# A minibinder for a bacterial CHRD domain-containing protein

Target sequence: MSIKSVLLAAAIAATATVPATAQYGGRMLSADLRGNAEVPGPGKLDASGSATVRINPGQNRLCYTLSSMRIPRATIAHIHSGRAGVAGPPVVTLRAPSNGRIAECVPVARTLARAMLTNPRAFYVNIHSEAFPTGAVRGQLRR

Starting binder sequence: SREIRRLLREIEDALEALRRAIRDARDGNDLDDARAVIKQAIPAIDWMVKYLGIAIRKERERRQ

Co-folded model of the target and the binder:
């Protein structure tokens, strides 16, 4: 049996024991970010963004991708606790997208991770900018 | 005012959620989770201080 055959067998065994969601490091949530969703608001009405958030409570890990359009001088982004129409505290600090996109992983508390997966609409993602320090765009998390 | 009461309820709810998260990390004896809870608490506390400061300034202006 060749060395290539041995390596392939090991790779197959590894993939056979991993659930499909685990190959991406968790379960996925998303949000569509808009200026008119910000509170206090409005944010930047001609701006938009999107978020994909993958949460692995067992590994205390949250991996995200943010994209944005028409948000100059973005400063920071967050996941906040708060239902639609409510301003609430940030619970995860995210980097603002440079050149319109960023992807990164950060630690997350296990109870927060489970809360976001159980009731995603109680949380929102936003992006701040110099012109919109309370938030330029916002969207609730959803499955 | 109603705005101040609403803000204080949001702060109270956030503090209670943090308290529960700390308890769960302690009960689980999980250092990674404990660090994540503390990291979560920092920006939440900064938010509370900022918004309380805004509310205090508004109240002082109303009384003048």
């Amino acid at each position: 049996m060749s060395i290539k055959s041995v390596l392939l067998a090991a790779a197959i065994a590894a993939t056979a024991t991993v659930p499909a969601t685990a190959q991406y490091g968790g379960r996925m949530l998303s949000a569509d970010l808009r200026g008119n969703a910000e509170v206090p608001g409005p944010g930047k009405l001609d701006a938009s963004g999107s978020a994909t958030v993958r949460i692995n409570p067992g590994q205390n890990r949250l991996c995200y991708t943010l994209s944005s359009m028409r948000i100059p001088r973005a400063t920071i982004a967050h996941i906040h606790s708060g239902r639609a129409g409510v301003a609430g505290p940030p619970v995860v600090t995210l980097r603002a997208p440079s050149n319109g996109r960023i992807a990164e992983c950060v630690p997350v508390a296990r109870t927060l991770a489970r809360a976001m997966l159980t009731n995603p609409r109680a949380f929102y993602v936003n992006i701040h900018s110099e012109a919109f320090p309370t938030g330029a765009v916002r969207g609730q998390l959803r499955r | 005012s109603r705005e101040i009461r609403r803000l204080l309820r949001e702060i109270e709810d956030a503090l209670e959620a943090l308290r529960r998260a700390i308890r769960d990390a302690r009960d689980g004896n999980d250092l990674d989770d404990a660090r994540a809870v503390i990291k979560q608490a920092i920006p939440a506390i900064d938010w509370m201080v900022k918004y309380l400061g805004i509310a205090i300034r508004k109240e002082r202006e109303r009384r003048q």

Every structure and binding outcome described here is computed rather than measured.

## The binder's second helix

Step 1. Is the p.Tyr51Met variant predicted to be the better binder?

Prediction: No, it is comparable, so the starting sequence remains the working design. Binder Tyr51 only grazes target Pro40 and Thr134, and methionine makes no lasting contact. The ring apparently contributes little.

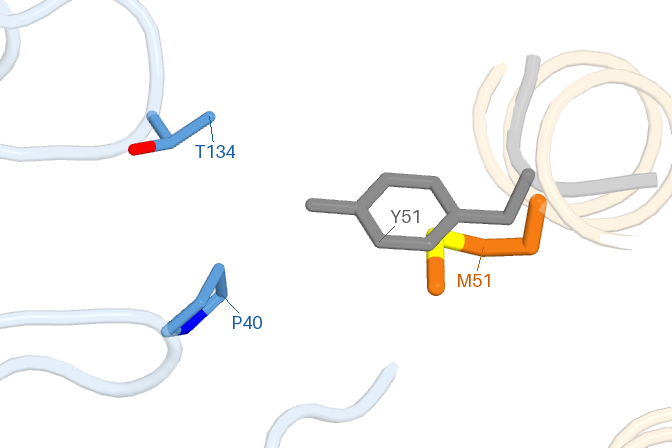
Close-up of p.Tyr51Met near target Pro40 and Thr134, with the old side chain gray, the new one orange and target residues blue. Only one of the repeated predictions is pictured each time, with dashes for its possible hydrogen bonds; the text follows the consensus of the predictions, so the two can differ.

Step 2. Does p.Trp47Met leave binding intact?

Prediction: No, it is expected to impair binding severely. Binder Trp47 lies against the target loop of Ala87, Gly88, Pro89 and Pro90, hydrogen-bonding to the Gly88 backbone. With methionine, no reliable bound arrangement emerges. A thin, flexible chain probably cannot replace the broad ring and its hydrogen-bond donor.

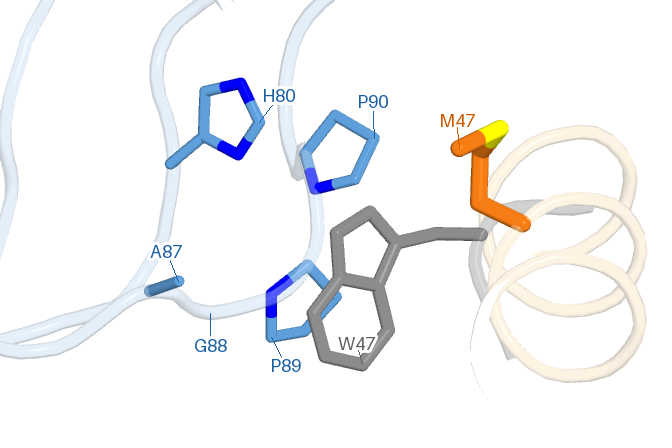
Close-up of p.Trp47Met, laid onto the earlier pose, with target His80 and Ala87 to Pro90.

Step 3. Does p.Lys39Arg make this a better or a worse binder?

Prediction: Neither; it stays comparable, and the change is not kept. The binder shifts on the target, but both long, positive side chains merely brush target Pro107.

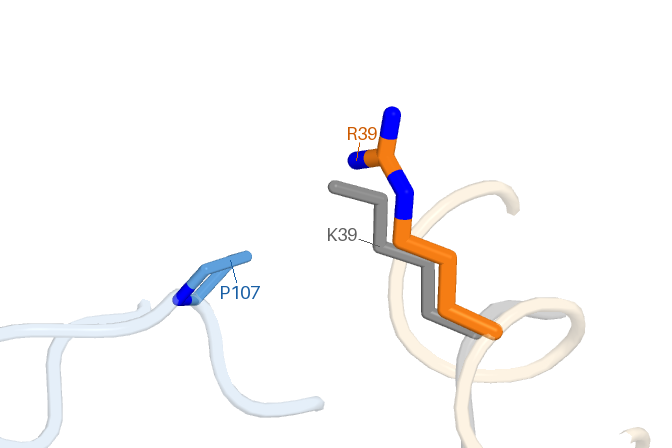
Close-up of p.Lys39Arg beside target Pro107.

Step 4. Would p.Gln40Val be a stronger or a weaker candidate?

Prediction: Weaker, it seems. Binder Gln40 rests against target Val91 and Leu112, whereas the valine variant cannot be placed with confidence. Valine is more hydrophobic, but branching next to the backbone may suit this spot less than glutamine's flexible reach.

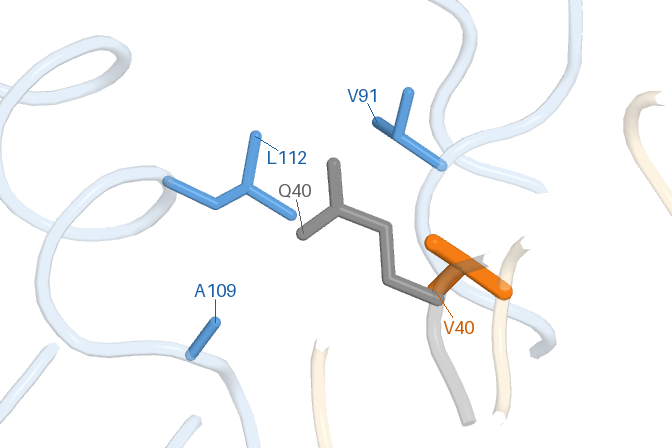
Close-up of p.Gln40Val with target Val91, Ala109 and Leu112.

## The binder's first helix

Step 5. Is p.Ala17Leu predicted to be the better binder?

Prediction: Yes, by a wide margin, and it becomes the working design. Binder Ala17 has no steady contact, while leucine reaches target Leu112 and Phe123, plausibly filling a hydrophobic gap. The binder also repositions, bringing its Glu10 against target Val86.

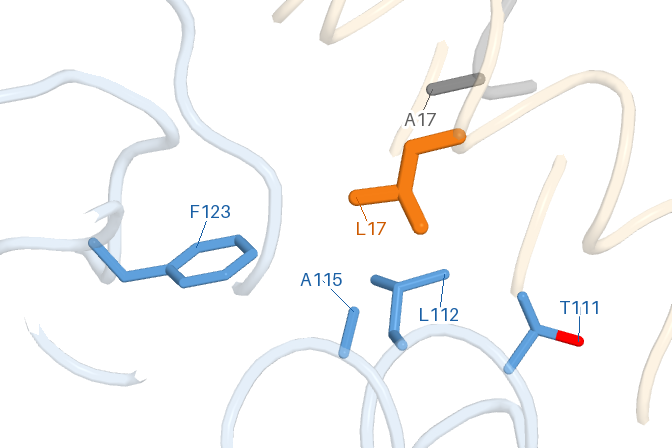
Close-up of p.Ala17Leu with target Thr111, Leu112, Ala115 and Phe123.

Step 6. Does p.Arg9Leu + p.Asp24Leu leave binding intact?

Prediction: No, modelled binding suffers badly. Replacing binder Arg9 removes a like charge near target Arg83, which ought to help, but that leucine finds no partner. Binder Asp24 gives up its hydrogen bond to target Thr111 for a leucine that scarcely meets Thr111 and Arg114. The lost bond may matter, though neither change is tested alone.

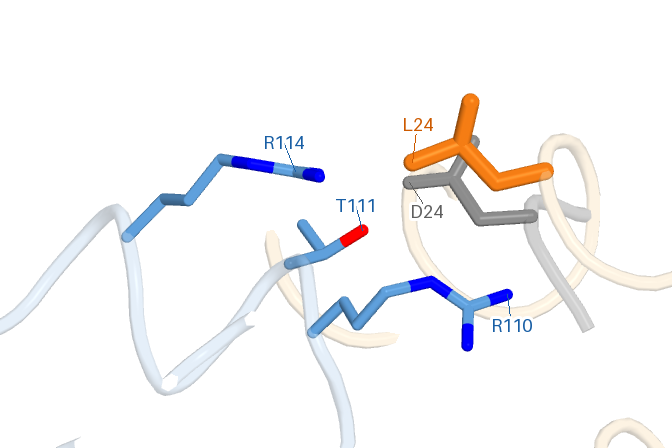
Close-up of p.Asp24Leu with target Arg110, Thr111 and Arg114.

Step 7. Does p.Ala25Leu yield a better or a worse binder?

Prediction: A worse binder. Neither side chain holds a contact with the target, yet the pose moves. Binder Ala36 gains target Val108, while binder Glu10, Ala14 and Leu17 lose target Val86, Pro89 and Phe123, respectively. The added bulk may act indirectly, through the binder's own packing.

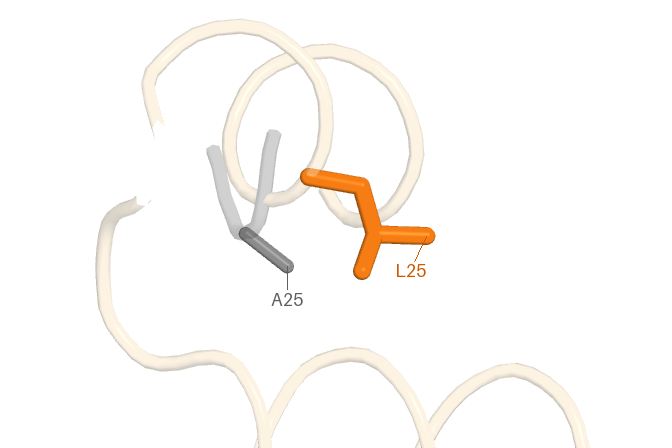
Close-up of p.Ala25Leu, with the old binder laid onto the new pose and no target residue close enough to draw.

Step 8. Would p.Arg6Glu + p.Glu10Ile be a stronger or a weaker candidate?

Prediction: Stronger, it seems, and both changes enter the working design. Binder Arg6 only skims target Val86, and glutamate there has no steady contact. Binder Glu10 trades its salt bridge with target Arg83 for an isoleucine that still touches Val86, perhaps a better hydrophobic match. Binder Trp47 regains its bond to the target Gly88 backbone, although binder Ala14 and Leu17 slip off target Pro89 and Phe123. The credit belongs to the pair.

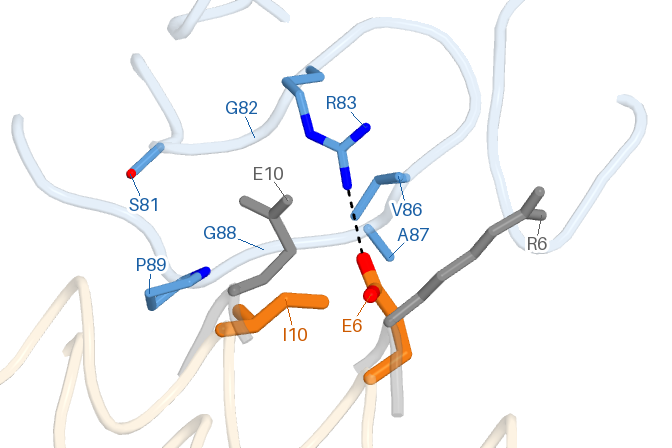
Close-up of p.Arg6Glu + p.Glu10Ile with target residues including Arg83, Val86 and Pro89.

Step 9. Is p.Ala14Gly predicted to be the better binder?

Prediction: No, it is comparable and is set aside. Binder Ala14 has only a faint contact with target Pro89 here, so removing its methyl group apparently costs little.

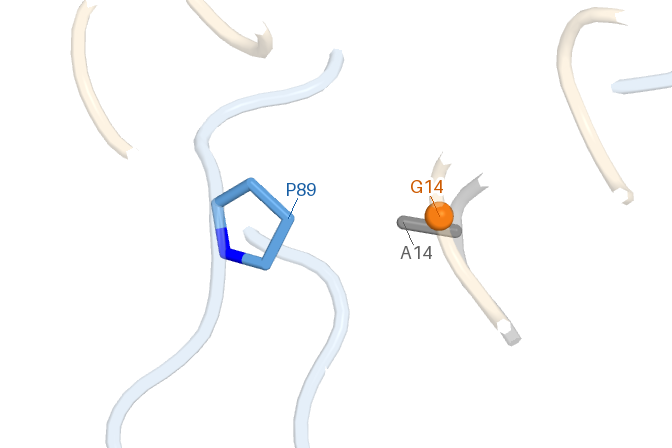
Close-up of p.Ala14Gly beside target Pro89.

Step 10. Does p.Ala25Leu, tried on the updated working design, leave binding intact?

Prediction: No, it sharply impairs computed binding. Leucine again finds no target partner. The binder's second helix gains packing on target Pro90, Val91 and Val108, but its Ile10 leaves target Val86, and its Ala21 and Asp24 lose target Thr111. As before, bulk here seems to unseat the first helix.

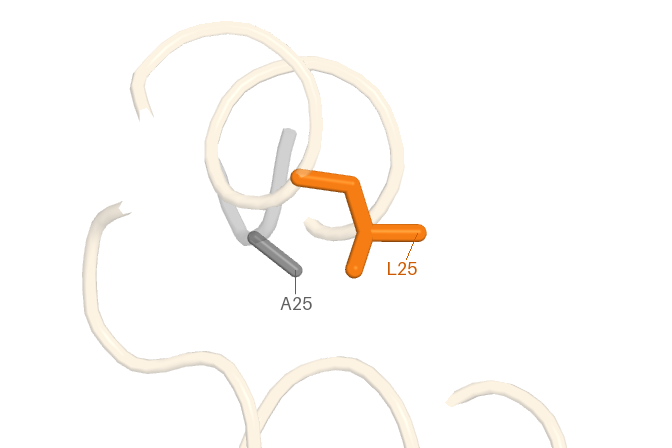
Close-up of p.Ala25Leu, with the old binder laid onto the new pose and no target residue within drawing range.

## Around target Pro107 to Arg114

Step 11. Does p.Ala36Gly make a better or a worse binder?

Prediction: A worse binder. The methyl group of binder Ala36 sits against target Ala109, and glycine loses that contact. Glycine also tends to loosen helices, which may add to the cost.

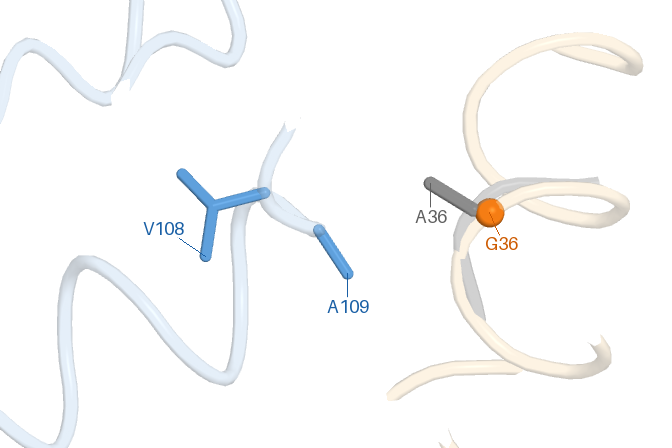
Close-up of p.Ala36Gly with target Val108 and Ala109.

Step 12. Would p.Arg35Glu be a stronger or a weaker candidate?

Prediction: Stronger, it seems, so it joins the working design. Neither side chain steadily touches the target. Elsewhere, binder Ala14, Leu17 and Ala36 pick up target Pro89, Phe123 and Val108, while binder Val37 leaves target Ala109 and binder Trp47 loses its hydrogen bond. Negative charge might suit this arginine-rich target, but direct contacts do not explain the gain.

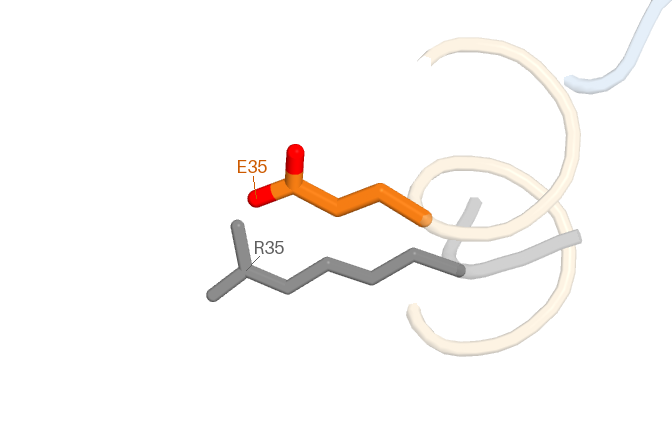
Close-up of p.Arg35Glu, with no target residue near enough to draw.

Step 13. Is p.Asp24Phe + p.Lys39Glu predicted to be the better binder?

Prediction: No, it is comparable, and the working design stands. Binder Asp24 exchanges its hydrogen bond to target Thr111 and salt bridge with Arg114 for phenylalanine packing on Arg110 and Thr111. Glutamate at binder position 39 loosens the contact with target Pro107. Binder Ala21 swaps packing for a backbone hydrogen bond to Thr111, and binder Asp33 loses its salt bridge with Arg110. Gains and losses may cancel, so Asp24 does not look indispensable.

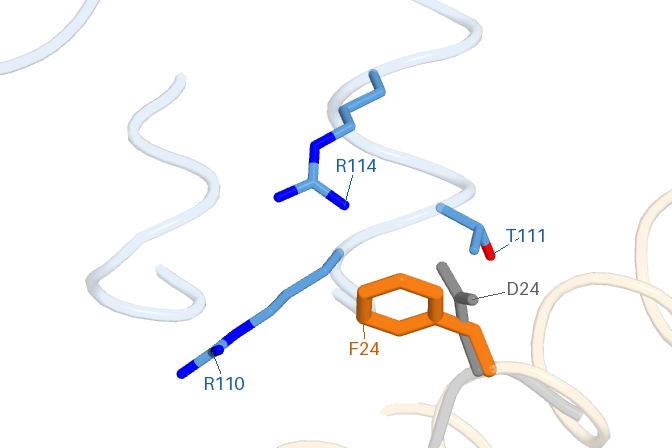
Close-up of p.Asp24Phe with target Arg110, Thr111 and Arg114.

Step 14. Does p.Ala21Ile + p.Asp33Tyr leave binding intact?

Prediction: No, expected binding falls steeply. Binder Ala21 touches target Thr111, whereas isoleucine meets Ala109 and Leu112. Binder Asp33 hydrogen-bonds to target Asn60 and the Arg110 backbone and pairs with Arg110's charge; tyrosine merely leans on Asn60 and Ala109. Binder Asp30 also loses its salt bridge with Arg110, and binder Ala36 leaves target Val108 and Ala109. Dismantling this polar network is a plausible cause, but isoleucine could share the blame.

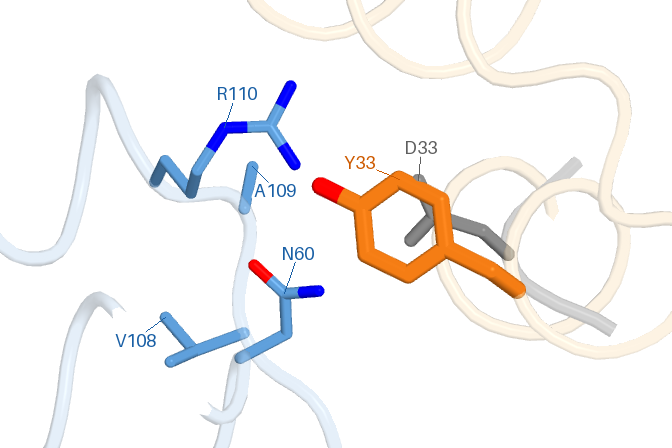
Close-up of p.Asp33Tyr, with the old binder laid onto the new pose, showing target Asn60, Val108, Ala109 and Arg110.

## Around target Pro90 and Phe123

Step 15. Does p.Gln40Ile yield a better or a worse binder?

Prediction: A much worse binder. Isoleucine contacts target Pro90, Val91 and Val92, where glutamine spans Val91 and Leu112. Binder Leu17 and Met48 gain packing, but binder Lys39 leaves target Pro107, Pro43 leaves target Pro90, and Ala44 loses its backbone hydrogen bond to Pro90. As with valine, early branching seems a poor fit.

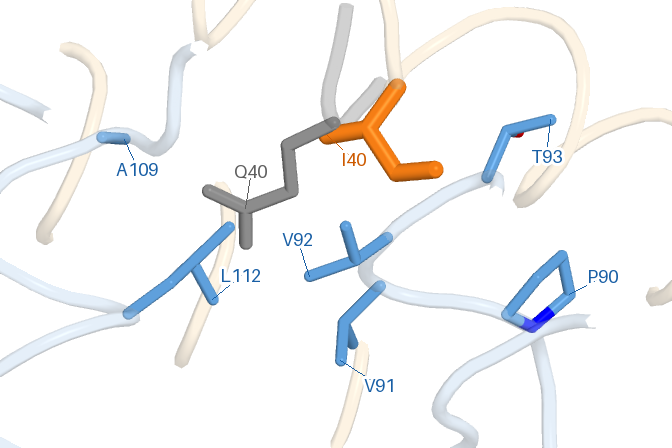
Close-up of p.Gln40Ile with target Pro90 to Thr93, Ala109 and Leu112.

Step 16. Would p.Pro43Leu be a stronger or a weaker candidate?

Prediction: Far weaker, it seems. Binder Pro43 nestles against target Pro90, and leucine extends to Val91 and Val92 as well. Despite some new packing elsewhere, binder Ile10, Ala14 and Leu17 lose target Val86, Pro89 and Phe123. Compact proline may let both helices settle at once.

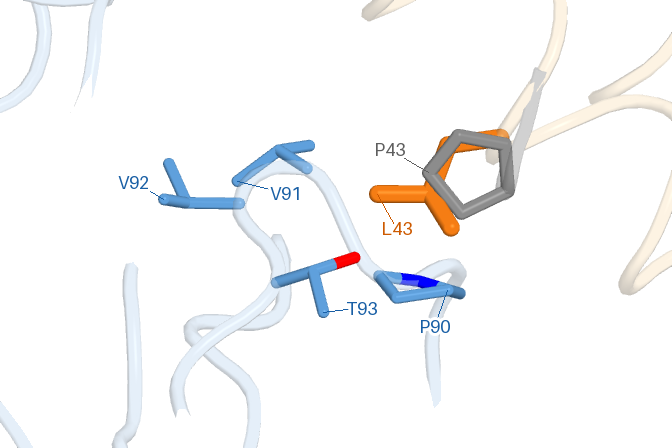
Close-up of p.Pro43Leu with target Pro90 to Thr93.

Step 17. Is p.Leu17Phe predicted to be the better binder?

Prediction: No, it is worse. Binder Leu17 touches target Phe123, while phenylalanine lies on Thr111, Leu112 and Ala115 instead. Binder Ile10 and Ala14 lose their packing, and binder Ala44 its backbone bond to target Pro90. With alanine apparently too small and phenylalanine too bulky, leucine looks the closest fit.

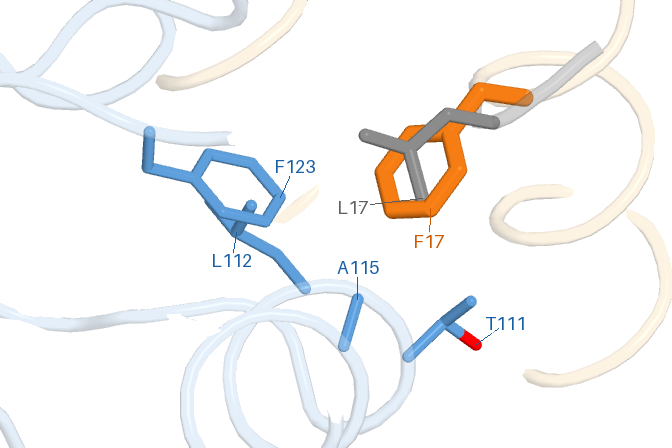
Close-up of p.Leu17Phe with target Thr111, Leu112, Ala115 and Phe123.

Step 18. Does p.Pro43Asp + p.Trp47Tyr leave binding intact?

Prediction: No, modelled binding is greatly impaired, and no trustworthy pose remains. Both original side chains cover target Pro90, with tryptophan extending back to Ala87. A charge beside this nonpolar surface and a smaller ring could each hurt; their effects cannot be separated.

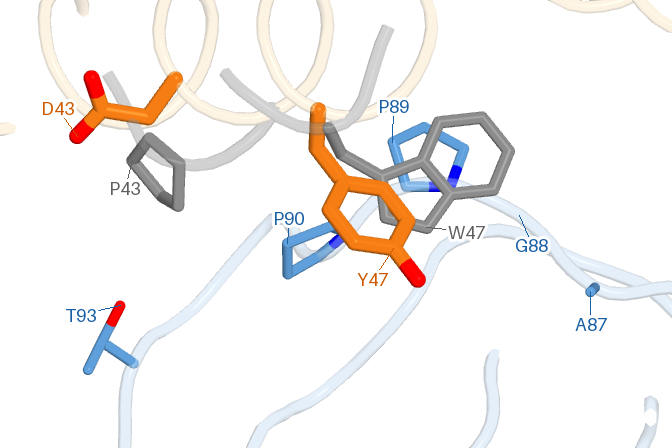
Close-up of p.Pro43Asp + p.Trp47Tyr, laid onto the earlier pose, with target Ala87 to Pro90 and Thr93.

## What the target wants

The best design carries p.Arg6Glu + p.Glu10Ile + p.Ala17Leu + p.Arg35Glu. It is predicted to bind far better than the starting sequence, with a confidently modelled interface.

Final sequence: SREIRELLRIIEDALELLRRAIRDARDGNDLDDAEAVIKQAIPAIDWMVKYLGIAIRKERERRQ

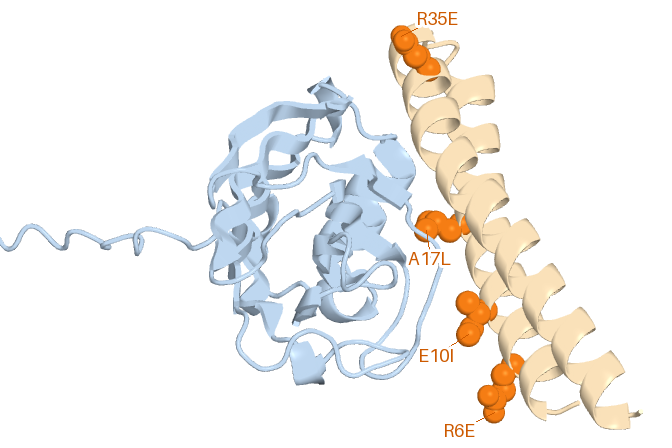
The whole final complex, with the target pale blue, the binder pale orange and the side chains that differ from the start as orange spheres.

On the binder's second helix, the predictions favor broad Trp47 over target Ala87 to Pro90, compact Pro43 against Pro90, flexible Gln40 across Val91 and Leu112, and small Ala36 against Pro107 to Ala109. On the first helix, they favor medium-sized Leu17 at target Phe123 and Ile10 at Val86, the latter tested only together with Glu6. They also support keeping binder Asp30 and Asp33 at target Arg110, and an acidic residue at binder position 35.

Binder positions 14, 39 and 51 appear tolerant of the changes tried. The predictions argue against valine or isoleucine at 40, glycine at 36, leucine at 25 or 43, phenylalanine at 17, and replacing Trp47. Extra local packing tends not to pay when it displaces contacts elsewhere on the two helices.